Student: The target is an HTH hxlR-type domain-containing protein from Bacteroidota.

Target sequence: MKNAKQFRSTCPLARGLDILGDKWTLLILRDIHAFGKTTYKELSQMPEKIATNTLADRLEKLTSIGLLTKTRSTKNKLVFHYHCTEKAEDLVPMIESFSKWSLKYLCEESEHADFEQVMEPVNQH

Starting minibinder: SSPKFQKLYKEARDAYKEVQKEVKEKGEPSEEAAKNLFKAFIKLAEELKDSKSLQEKLLQAFIKFALTNPDLWSYARELRKFIASQ

Every structure and binding outcome discussed here is computed rather than measured.

What happens in the first trial, with binder swaps Y16W in helix 1 and K57F and A61V in helix 3?

Tutor: It is a predicted loss, so the starting design remains the baseline, our best so far. W16 keeps tyrosine's contact with target F115 but drops its hydrogen bond to the A113 backbone. F57 and V61 cover more of the target around V118, yet binder F41 and F65 lose target M119. Added bulk may displace existing packing.

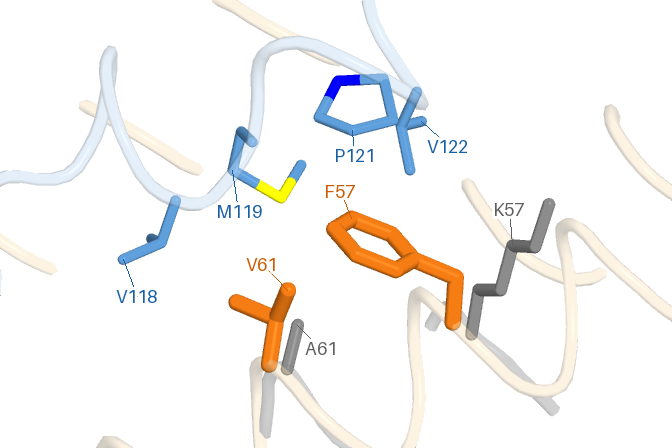
K57F and A61V beside target V118, M119, P121 and V122, with old side chains gray, new ones orange and target residues blue. These views use one predicted model apiece and draw its polar contacts as dashes; the text goes by what most predictions agree on, which may be fewer bonds.

Student: What about Y9E and Y16F in helix 1, with F65L in helix 3?

Tutor: Predicted affinity is about unchanged, and the baseline stays. E9 hydrogen-bonds to target N123 instead of E116, and the smaller L65 loses target A113 and M119. F16 lacks the hydroxyl that bonds to the target's A113 backbone, but binder Q20 takes up that role, perhaps compensating.

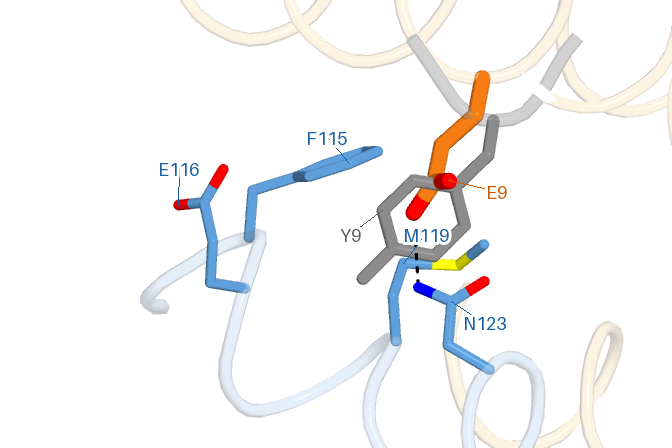
Y9E with target F115, E116, M119 and N123.

Student: And A61Y alone?

Tutor: The calculation strongly disfavors it. Alanine only grazes target V118 and M119, whereas tyrosine lies against both and reaches P121 and V122. Meanwhile, binder K57 and L58 lose their contacts with those last two residues, suggesting that the ring crowds out its neighbors.

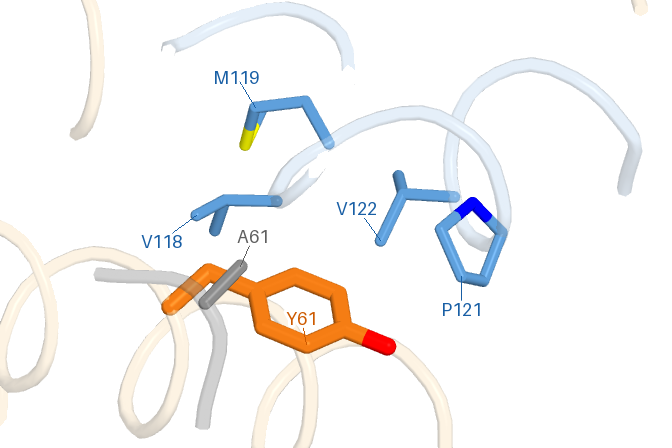
A61Y with target V118, M119, P121 and V122.

Student: How do F5I and Y9A in helix 1 fare with A61G?

Tutor: They score below the baseline. The original rings cover target F115, M119, V122 and N123, while all three smaller replacements merely brush the surface. Y9's hydrogen bond to target E116 also goes. Lost packing is a plausible cause, though no swap is isolated.

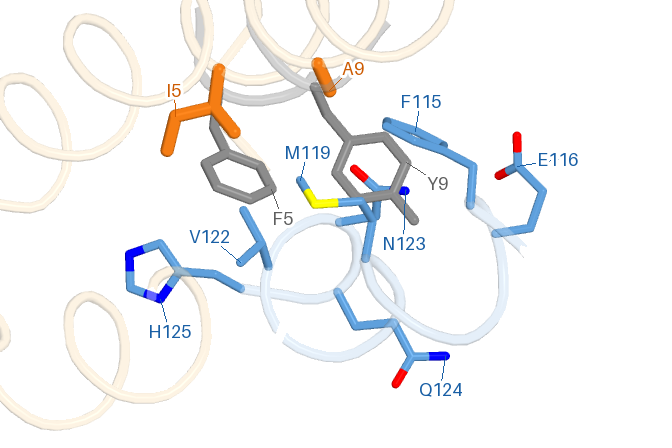
Y9A and F5I near target F115, M119, V122 and N123.

Student: What does I63Q in helix 3 do?

Tutor: It is expected to enhance affinity and joins the baseline. Like isoleucine, glutamine rests against target F35, but its amide also hydrogen-bonds to that residue's backbone. Adding a bond while preserving packing probably explains the gain.

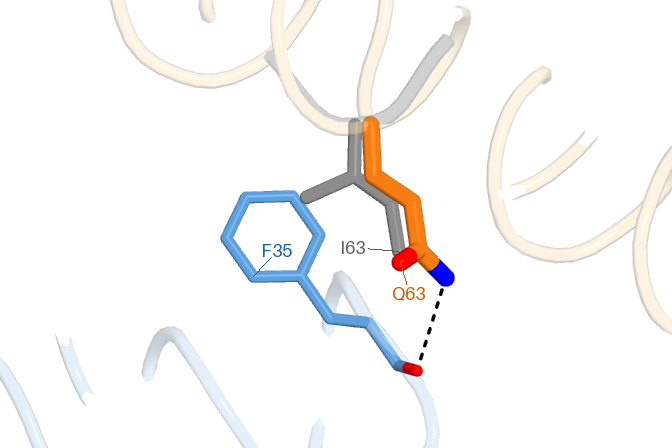
I63Q beside target F35.

Student: Next, A61W and L67D in helix 3, with R80I in helix 4?

Tutor: That brings a large predicted loss. The binder cannot be placed reliably, so there are no new contacts to interpret. Tryptophan may crowd target V118 and M119, aspartate puts charge where leucine meets target F35 and P47, and isoleucine lacks arginine's polar reach near target G36. Any of these could contribute.

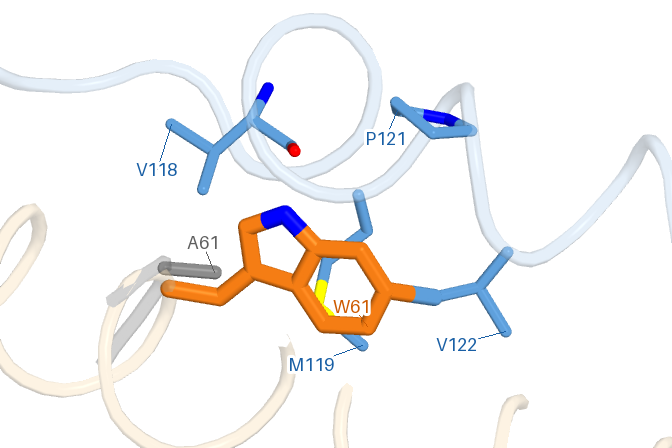
A61W with target V118, M119, P121 and V122.

Student: And N36D in helix 2?

Tutor: It scores level with the baseline and is not kept. Neither side chain makes a lasting contact with the target, which fits the lack of effect.

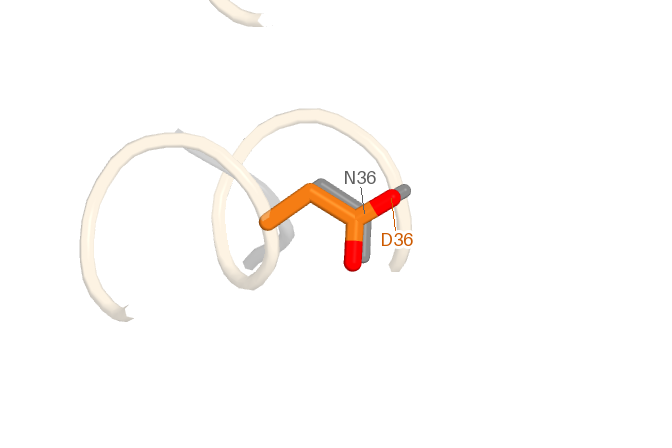
N36D, with no target residue close enough to draw.

Student: What about S1H at the N-terminus, Y16W, and R77T in helix 4?

Tutor: Together they are expected to reduce affinity. H1 reaches target N123 and H125, where serine only skims H125, and W16 keeps the bond to target A113 this time. T77 bonds to the target's H33 backbone but gives up arginine's packing against H33 and A34. That may matter, although the other swaps could share the blame.

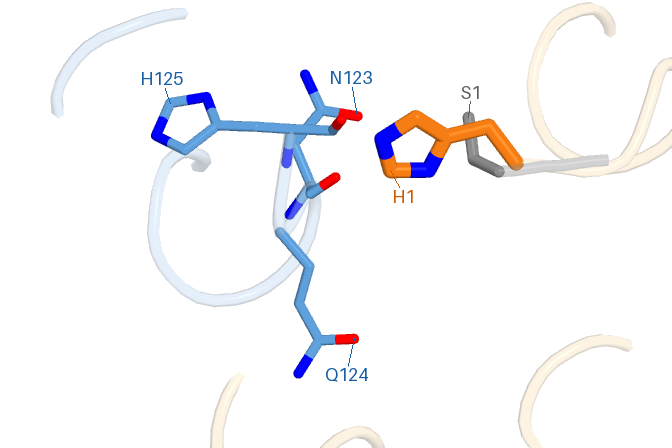
S1H with target N123, Q124 and H125.

Student: How about Y16F and K24E in helix 1, plus D71K in helix 4?

Tutor: This trial is predicted to destabilize the complex. Both charge reversals remove salt bridges: E24 now faces the like-charged target E109, and K71 loses target K100. Binder P70 and W73 also shed contacts nearby, while Q20 again replaces Y16's backbone bond. Mismatched charge is the likely problem.

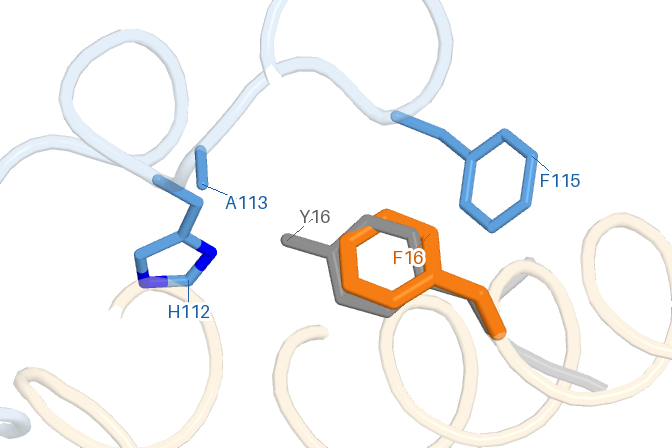
Y16F with target H112, A113 and F115.

Student: And K24R by itself?

Tutor: The prediction hardly moves, so K24 stays. Arginine preserves both the packing and the salt bridge with target E109, suggesting that either positive side chain serves.

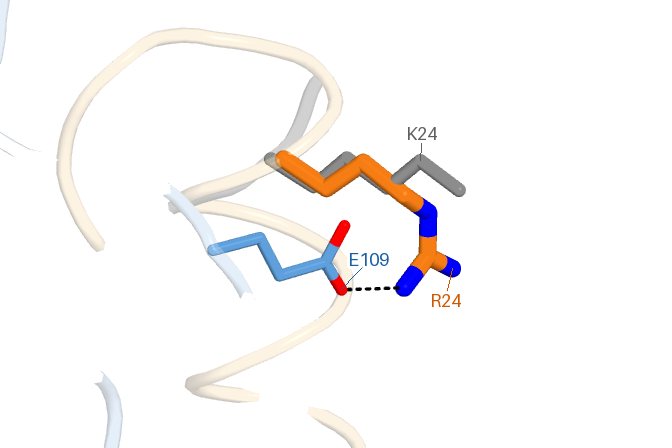
K24R beside target E109.

Student: What comes of F5Y, T68Q and D71Q, in helices 1, 3 and 4?

Tutor: A predicted gain, and all three enter the baseline. Threonine scarcely reaches target L103, but the longer Q68 hydrogen-bonds to the target backbone at E111 and A113 and lies against H112. Y5 keeps the ring contacts with target V122 and N123, while Q71 touches target K100 without the former salt bridge. The new backbone bonds may outweigh the losses, which include binder E28's salt bridge to K100, but this trial alone cannot assign credit.

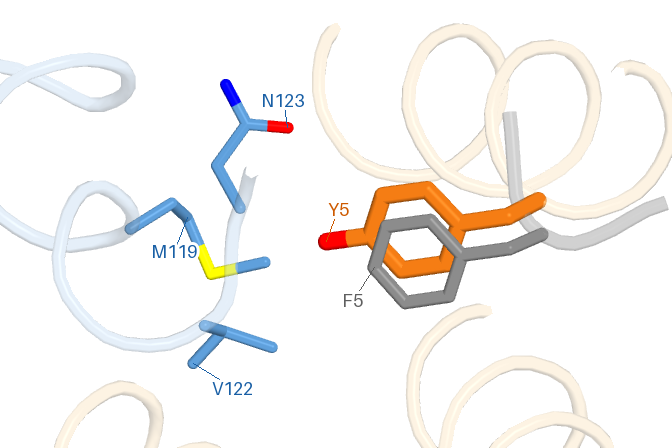
F5Y with target M119, V122 and N123.

Student: What about N69F, in the loop between helices 3 and 4?

Tutor: The calculation favors it, and it is carried forward. Asparagine makes only glancing contact with target L103, whereas phenylalanine settles against both L103 and H112. A broad nonpolar ring seems well suited to covering a leucine and a histidine together.

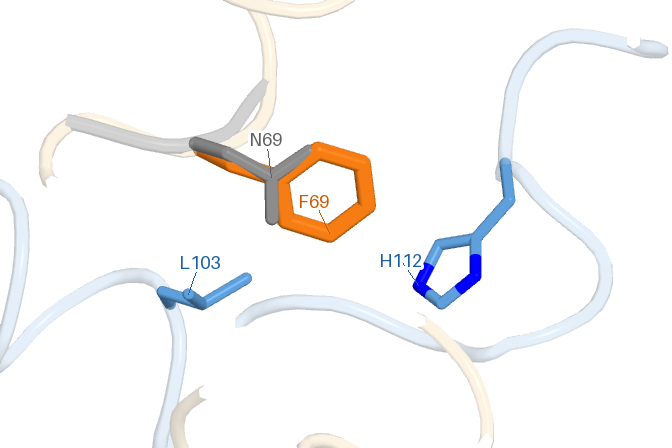
N69F with target L103 and H112.

Student: Then G27D, in the loop after helix 1, with Q68I and F69H?

Tutor: That scores far below the baseline. I68 touches target L103, but its side chain cannot make glutamine's backbone bonds. H69 loses most of phenylalanine's packing, and binder Q20 lets go of target H112. D27 gains a salt bridge to target K104, apparently too little to compensate.

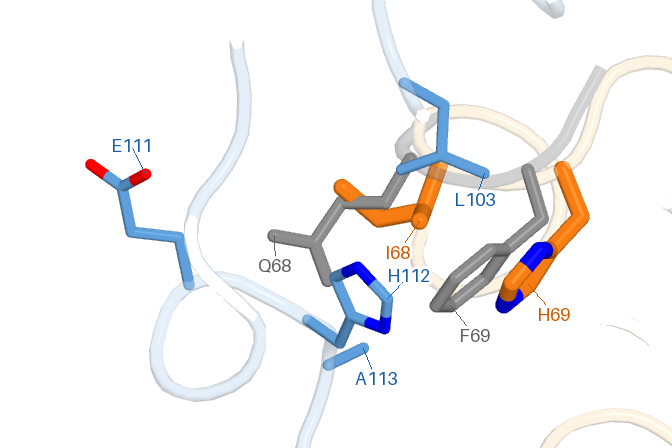
Q68I and F69H with target L103, E111, H112 and A113.

Student: What if Q71D restores the original aspartate?

Tutor: No clear change is predicted, so Q71 remains. The salt bridge to target K100 returns in place of simple packing, perhaps offset by the cost of pulling charges from water. This suggests D71Q does little for the earlier gain.

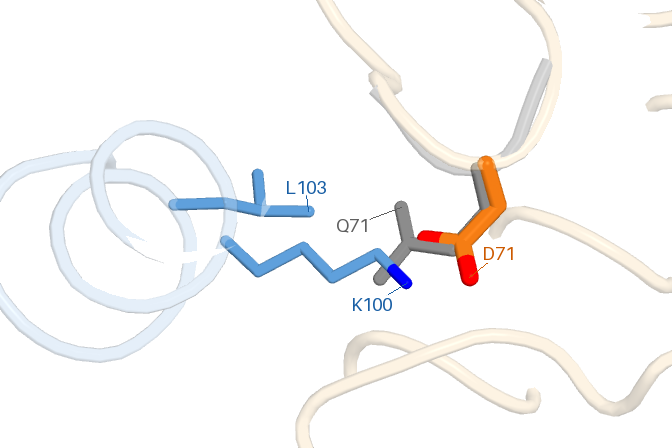
Q71D with target K100 and L103.

Student: And Y9F?

Tutor: It is a predicted tie, leaving Y9 in place. Phenylalanine retains target F115, M119 and N123 and adds V122, while binder L54 and K57 lose that valine. The hydroxyl appears dispensable.

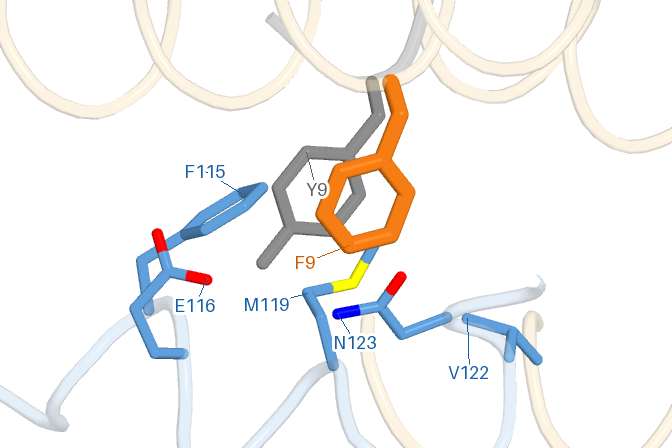
Y9F with target F115, E116, M119, V122 and N123.

Student: How does the reversal Y5F fare?

Tutor: Expected affinity stays about the same, and Y5 is retained. Phenylalanine trades the hydrogen bond to target N123 for packing against V122 and N123. With both reversals neutral, T68Q is the likeliest source of that triple swap's gain.

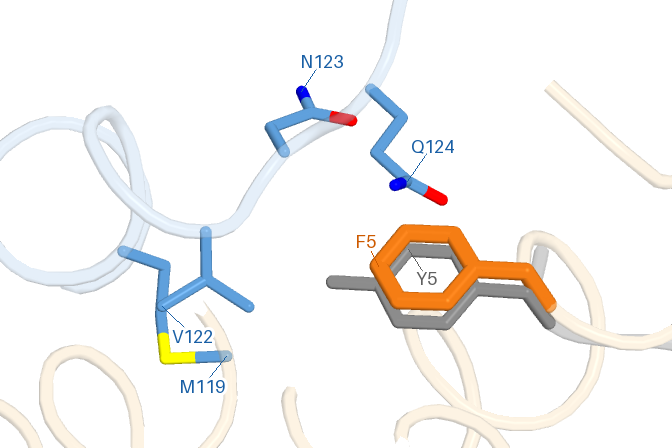
Y5F with target M119, V122, N123 and Q124.

Student: And Y5F combined with Q20M in helix 1 and Q68K?

Tutor: The combination is disfavored by the calculation. F5 again lies along target V122 and N123. M20 still touches target H112 but loses the hydrogen bond, and K68 keeps only the bond to the target's E111 backbone. Binder K24's salt bridge also goes. Since Y5F alone is neutral, replacing one or both glutamines probably does the damage.

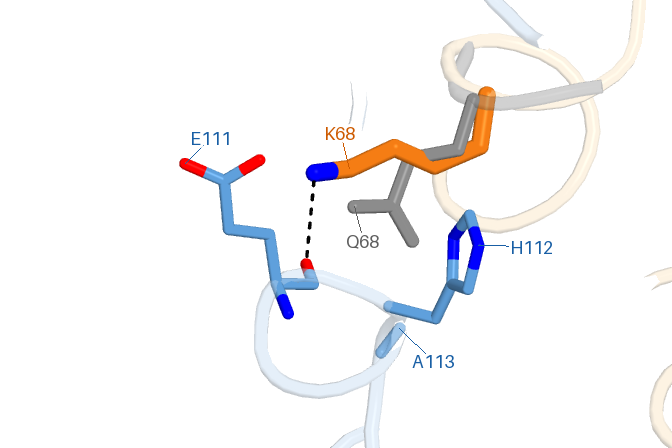
Q68K with target E111, H112 and A113.

Student: Which design is best overall?

Tutor: The one carrying F5Y, I63Q, T68Q, N69F and D71Q. It scores far above the start, with a confidently predicted interface.

Final sequence: SSPKYQKLYKEARDAYKEVQKEVKEKGEPSEEAAKNLFKAFIKLAEELKDSKSLQEKLLQAFQKFALQFPQLWSYARELRKFIASQ

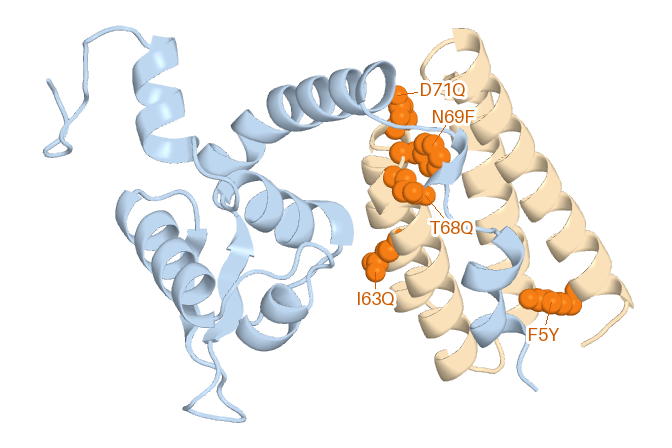
The final complex, with the target pale blue, the binder pale orange and side chains that differ from the start as orange spheres.

Student: So what does this target want from a binder?

Tutor: The predictions favor glutamines at binder positions 63 and 68, bonding to the target backbone at F35, E111 and A113, and a nonpolar ring at 69 against target L103 and H112. These build on binder Y9, Y16 and F65 around target F115, and on W73, never varied, against target A34 and I95. Tyrosine and phenylalanine serve equally at 5 and 9, as do lysine and arginine at 24, and glutamine and aspartate at 71.

The calculations argue for keeping alanine at 61 and avoiding a large ring there. Less certainly, because the swaps come in groups, they disfavor shrinking 5 and 9 together, replacing Q20, Q68 or R77, and placing like charges opposite target E109 and K100.